User: How does this nanobody sit on its target, a Clostridium WYL domain-containing protein?

Nanobody: QVQLVESGGGLVQAGGSLRLSCGASGTTSPIPWMGWYRQASGKQRELVASIVLVDYIYYADSVKGRFTISRDNAKNTVYLQMNSLKPEDTAVYYCKASLPRPEGDLDYWGQGTQVTVSS

Target: MNKEFVQAVHEKKLILLKFHSNEKGIITRTCVPFDFGPSKIYKDGQNRYHFYDLDSPSNNHNLSILPTQIINIEVLSKSFEPSDFVTWSKINWFLKRDWGKYS

Co-folded model of the target and the binder:
Amino acid sequence: MNKEFVQAVHEKKLILLKFHSNEKGIITRTCVPFDFGPSKIYKDGQNRYHFYDLDSPSNNHNLSILPTQIINIEVLSKSFEPSDFVTWSKINWFLKRDWGKYS
Amino acid sequence: QVQLVESGGGLVQAGGSLRLSCGASGTTSPIPWMGWYRQASGKQRELVASIVLVDYIYYADSVKGRFTISRDNAKNTVYLQMNSLKPEDTAVYYCKASLPRPEGDLDYWGQGTQVTVSS
Repeated sequence: MNKEFVQAVHEKKLILLKFHSNEKGIITRTCVPFDFGPSKIYKDGQNRYHFYDLDSPSNNHNLSILPTQIINIEVLSKSFEPSDFVTWSKINWFLKRDWGKYS
Repeated sequence: QVQLVESGGGLVQAGGSLRLSCGASGTTSPIPWMGWYRQASGKQRELVASIVLVDYIYYADSVKGRFTISRDNAKNTVYLQMNSLKPEDTAVYYCKASLPRPEGDLDYWGQGTQVTVSS
């Protein structure tokens, strides 16, 4: 598992993600990193890194990519609060973390 | 159900200013992503400005330096201060809220408020 991703999840830091987009080639996005595991969208059982894409100008902010699509993850100094991001009540993380009541 | 209500639109002369407001109801949780779109007659709806989480802000190039987005999290309200208005800014302005979910975003739209900029 990517060390920078895990660090950013535990420290509640934003990240700068450089990756191979299937549609757009190599792009860079500022993201909230939030889990690593199977996707509820793709339903193929493959582990993906899950991000909330803060740079997306469209309706699709959920970004789930395969490990092979990651070029680089840079942990940023800017933090996020789980209370500002987690808007759902049933929380079931694959990657364990201490986010208080959002764990 | 989140409900969005825009206000503050109207008729204004070129060079003038307007302040749009969008209040969200139907939730007690902060809304992570809120933004403003606009749709001019005969054109596609375009993103004008957005604010995500506390202070991550985007502006379309056409409005940078003239428009300012801000929010009041206590009221779940987002504002768009529009200065130095041009006739090209004439459109229906829509508020949008987006709530992240593991299965994809839940999106909500307001009904829109007309902004008309006369030359």

Model: Numbering each chain sequentially, CDR3 reaches target H61, N62, T87 and W88, CDR2 covers target L54, and CDR1 meets target H61, F85 and T87. All structures and binding effects here are predictions, not measurements.

User: With that as the template, what do L99P and R101L do?

Model: Both original residues contact target T87, and R101 also meets target N62 and W88. The mutant is a large predicted loss, with no reliable placement. Proline may distort CDR3, while leucine cannot supply arginine's side-chain hydrogen bonds.

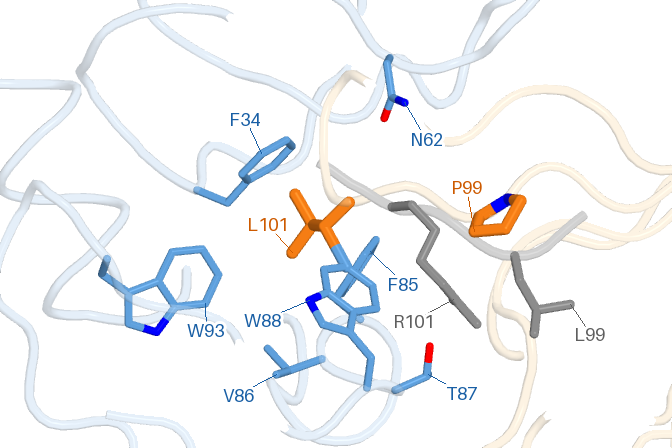
L99P and R101L near target T87 and W88, with old side chains gray, new ones orange and target residues blue. Here and below, any dashes link polar atoms that lie close in one sampled model; a bond that most other predictions lack is treated as absent in the text.

User: What about P30M with Y56G?

Model: Binder P30 grazes target S83, D84 and T87; binder Y56 hydrogen-bonds to target T30 and D55 and lies against L54. The pair is predicted to be very harmful. No clear binding mode emerges, possibly because glycine removes the ring and loosens CDR2.

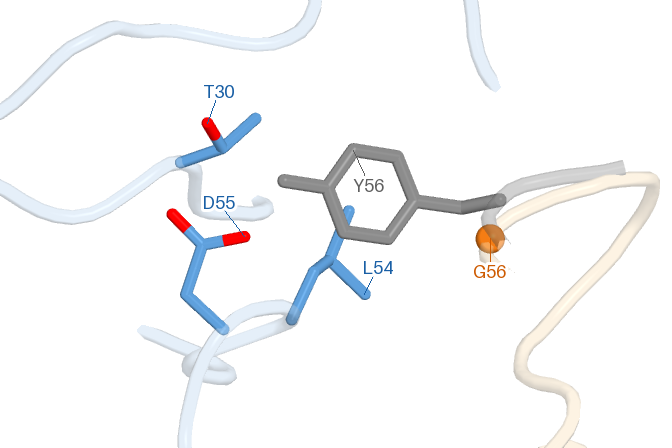
Y56G beside target T30, L54 and D55.

User: And S98R with D107Y?

Model: S98 brushes target Y52 and H61, and D107 brushes target N59. This mutant comes out far behind in the prediction. Its placement is uncertain; the larger side chains may not fit.

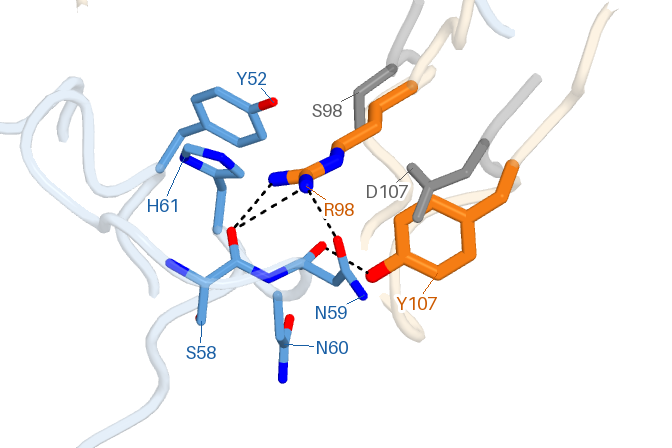
S98R and D107Y near target Y52, N59 and H61.

User: How do P32A and G104L fare?

Model: P32 rests on target F85 and T87, while G104 skims target N62. Together the mutations are predicted to be harmless, and the template stays. Both new residues touch only lightly. Binder E103 gains hydrogen bonds to target S39 and K40, perhaps offsetting lost packing and a lost backbone bond to target N62.

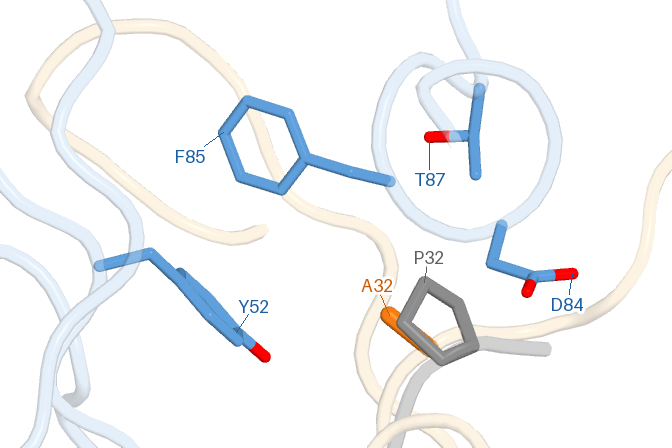
P32A among target Y52, D84, F85 and T87.

User: What happens with L53G and P102R?

Model: L53 nestles against target L54, D84 and F85; P102 meets target W88 and bonds through its backbone to target N62. The predicted loss is large. No dependable complex forms, plausibly because both nonpolar packing and loop rigidity suffer.

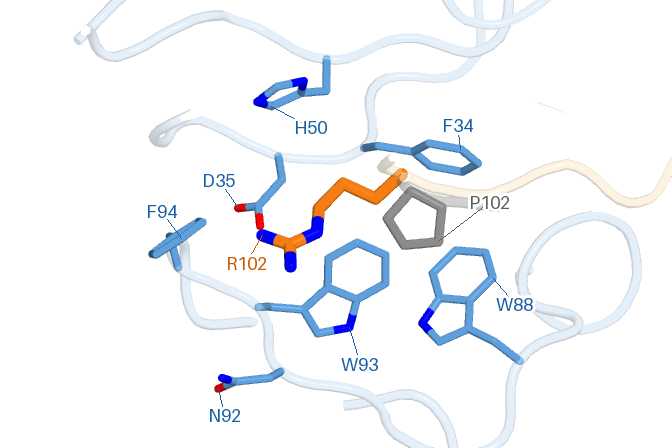
P102R near target F34, H50 and W88.

User: And W33Y with G104Y?

Model: W33 leans on target H61, and G104 just reaches target N62. This is a large predicted gain and becomes the template. The tyrosines keep those contacts, and binder E103 hydrogen-bonds to target S39 and the K40 backbone. Those bonds also appear with P32A and G104L, so contacts alone don't explain the gain.

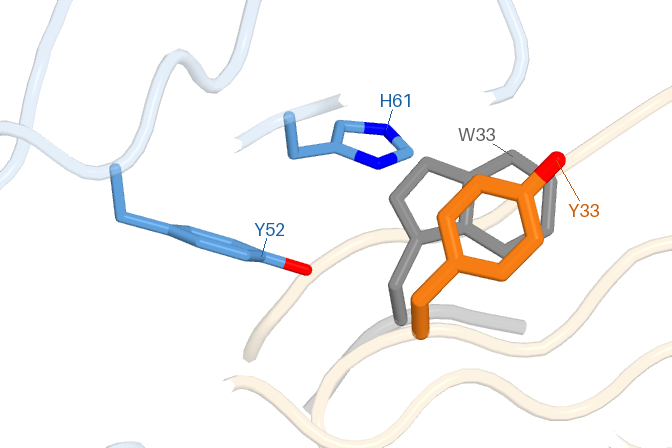
W33Y beside target Y52 and H61.

User: What do L53V and P100T do?

Model: Here L53 touches target L54 and D84, while P100 contacts target Y52, F85 and T87. The mutant comes out ahead in the prediction, and both mutations are kept. Binder V53 meets target D84 and F85. Binder T100 fits against target F34, Y52 and W88 and hydrogen-bonds to the F85 backbone, suggesting that threonine's methyl and hydroxyl suit this aromatic site. Binder Y33 also gains target P57 and S58.

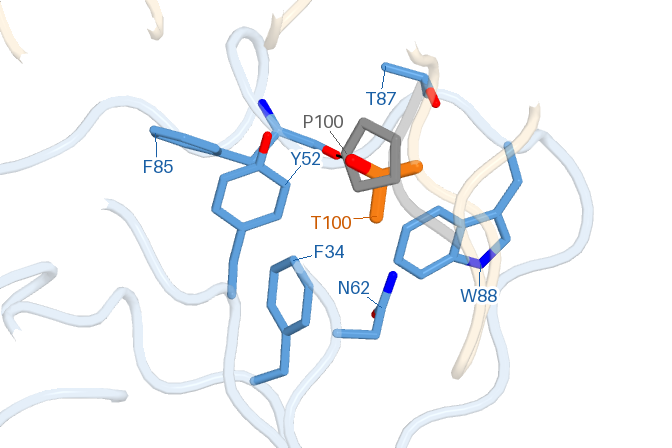
P100T among target F34, Y52, F85 and W88.

User: How about P32L with L99F?

Model: P32 now sits against target Y52, F85 and T87, and L99 against that same T87. The pair is predicted to be strongly harmful. Binder F99 keeps its contact, but L32 loses target T87, and Y33 loses target P57 and S58. Extra bulk may displace CDR1, despite new hydrogen bonds elsewhere.

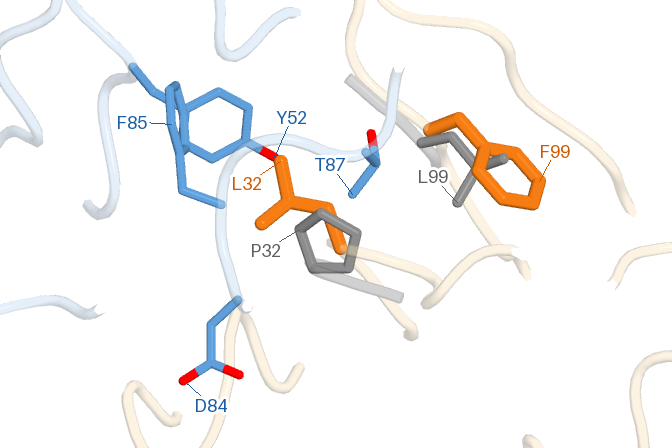
P32L and L99F near target Y52, F85 and T87.

User: And Y56E with L99H?

Model: Y56 covers target L54, and L99 covers target T87. The result is a large predicted loss, without a convincing arrangement on the target. Both replacements are more polar and may pack poorly.

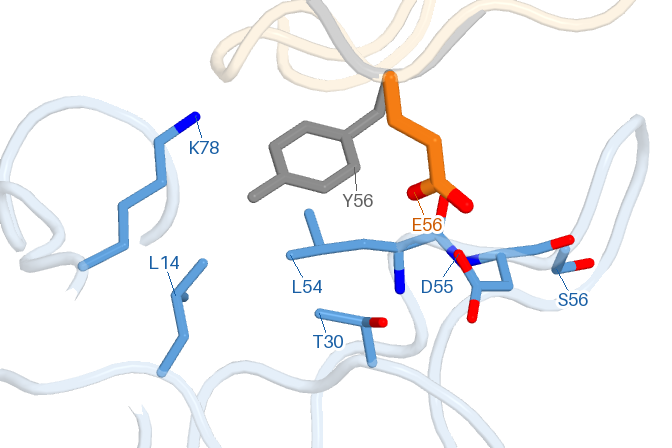
Y56E, overlaid on the template's pose, near target T30, L54 and D55.

User: What about S29V and P30R?

Model: S29 has no consistent partner, and binder P30 only grazes target S83, D84 and T87. The pair is predicted to be helpful and joins the template. Valine settles on target T87, while arginine hydrogen-bonds to target S83 and forms a salt bridge with D84. Together they probably extend the interface's edge.

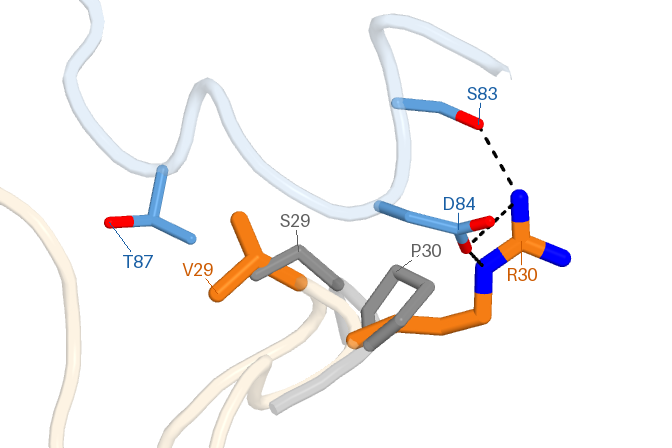
S29V and P30R beside target S83, D84 and T87.

User: How do R101Q and D105E compare?

Model: R101 hydrogen-bonds to target T87 and lies along W88; D105 bonds to target N60, H61 and N62. The prediction is about level, leaving the template unchanged. Glutamine trades arginine's contacts for a backbone bond to target N62, and glutamate still holds target H61, which may be enough.

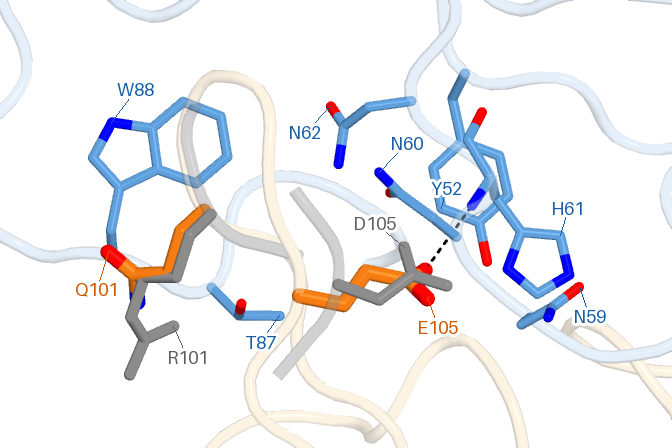
R101Q and D105E near target H61, N62, T87 and W88.

User: And Y56L with L99H?

Model: Y56 rests on target L54, and L99 on target T87. This mutant falls far behind in the prediction. Both contacts survive, but binder Y33, Y37 and L47 all lose target S58, suggesting a disturbance across the interface.

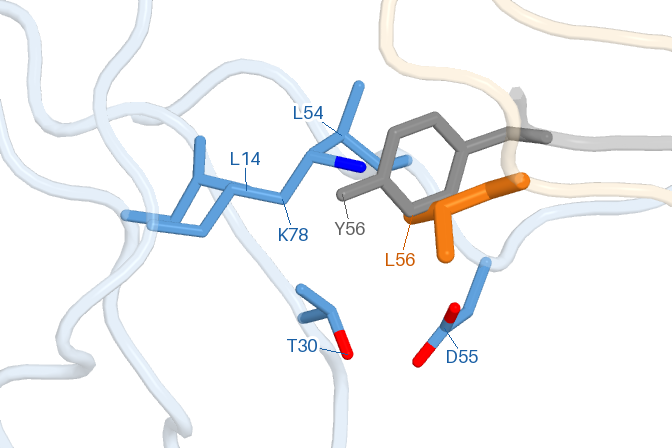
Y56L near target L14, T30 and L54.

User: What do V52T and V54I do?

Model: Binder V52 touches target Y52 and L54, while binder V54 lacks a steady partner. A predicted gain makes this mutant the template. Threonine retains target L54, and isoleucine reaches target L14, L54 and F85. Binder Y56 adds target L14 and T30. Fuller hydrophobic coverage probably outweighs losing a salt bridge to target K78 and a hydrogen bond to target F85.

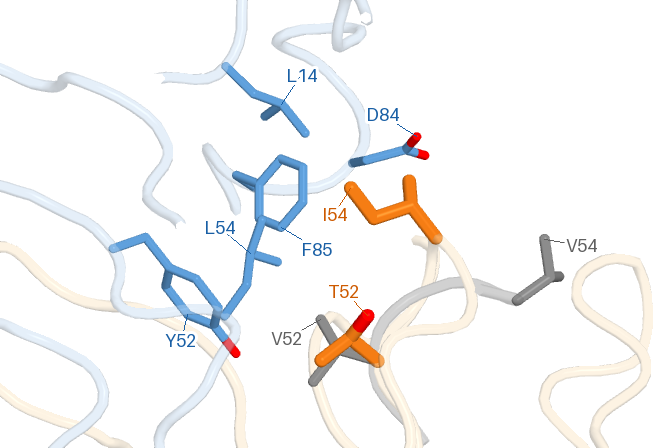
V52T and V54I among target L14, Y52, L54 and F85.

User: How about S50T with L99G?

Model: Binder S50 hydrogen-bonds to the backbone of target P57, and L99 contacts target T87. These mutations are predicted to be very harmful. Threonine loses the bond, glycine scarcely reaches its partner, and binder V29 and Y33 lose packing. Either mutation could be responsible.

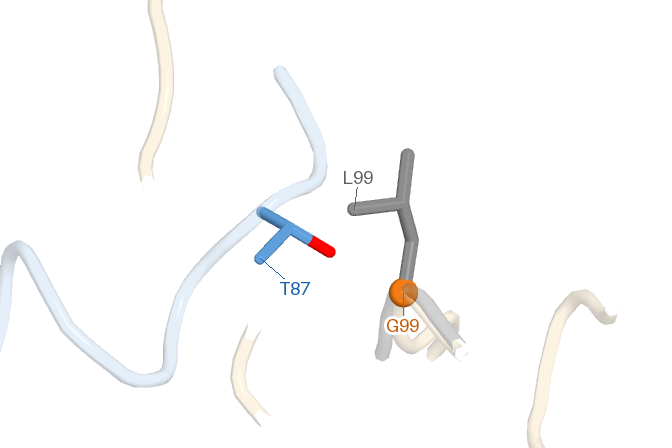
L99G beside target T87.

User: And V29F with Y56I?

Model: V29 meets target T87, while Y56 spans target L14, T30 and L54. The pair is predicted to be harmless but is not kept. Phenylalanine adds target W88, and isoleucine retains only target L54, so the effects may cancel.

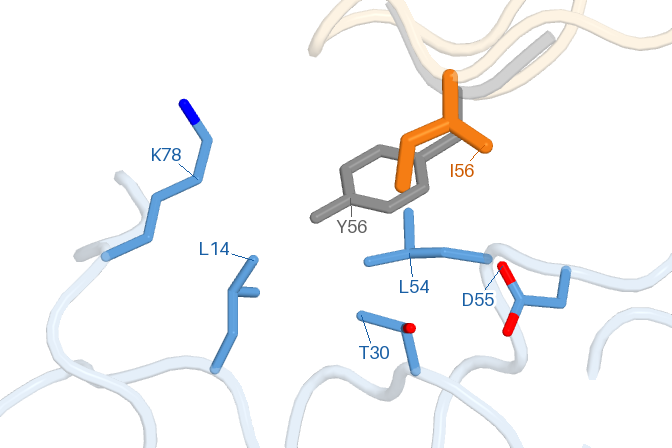
Y56I near target L14, T30 and L54.

User: What happens with V53I and Y58F?

Model: V53 lies against target D84 and F85, and Y58 against target P57. The prediction is essentially unchanged, so the template stays. Both replacements keep the same partners, probably because the changes are conservative.

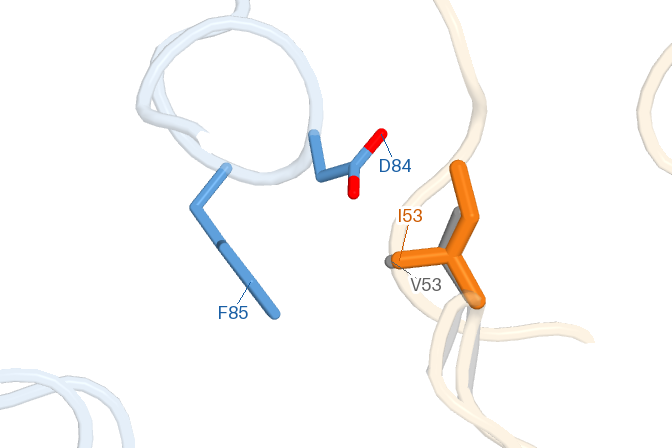
V53I beside target D84 and F85.

User: Which design is best overall?

Model: The template carrying S29V, P30R, W33Y, V52T, L53V, V54I, P100T and G104Y comes out far ahead of the start in the prediction, with a confidently modelled interface.

Its sequence: QVQLVESGGGLVQAGGSLRLSCGASGTTVRIPYMGWYRQASGKQRELVASITVIDYIYYADSVKGRFTISRDNAKNTVYLQMNSLKPEDTAVYYCKASLTRPEYDLDYWGQGTQVTVSS

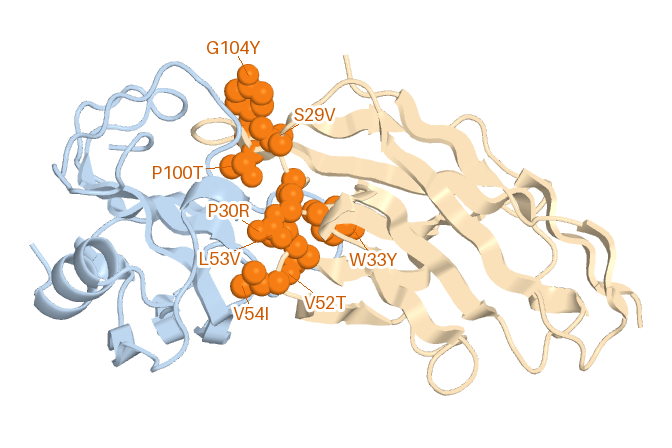
The whole final complex, target pale blue and binder pale orange, with side chains that differ from the start as orange spheres.

User: What does this target want from a binder?

Model: The predictions favor branched nonpolar side chains at binder 53 and 54 over the target's L14, L54 and F85 patch, and threonine at 100 among the target's aromatics. In CDR1 they favor a nonpolar residue at 29, arginine at 30 facing target D84, and tyrosine at 33 along target P57, S58 and H61. Binder E103 and an acidic residue at 105 supply hydrogen bonds.

They disfavor glycine at binder packing positions 53 and 56, and added bulk at 32, 98, 102 or 107. They also favor keeping binder L99 against target T87, since every mutant replacing it falls far behind. All mutations come in pairs, however, so each single-position preference remains an inference.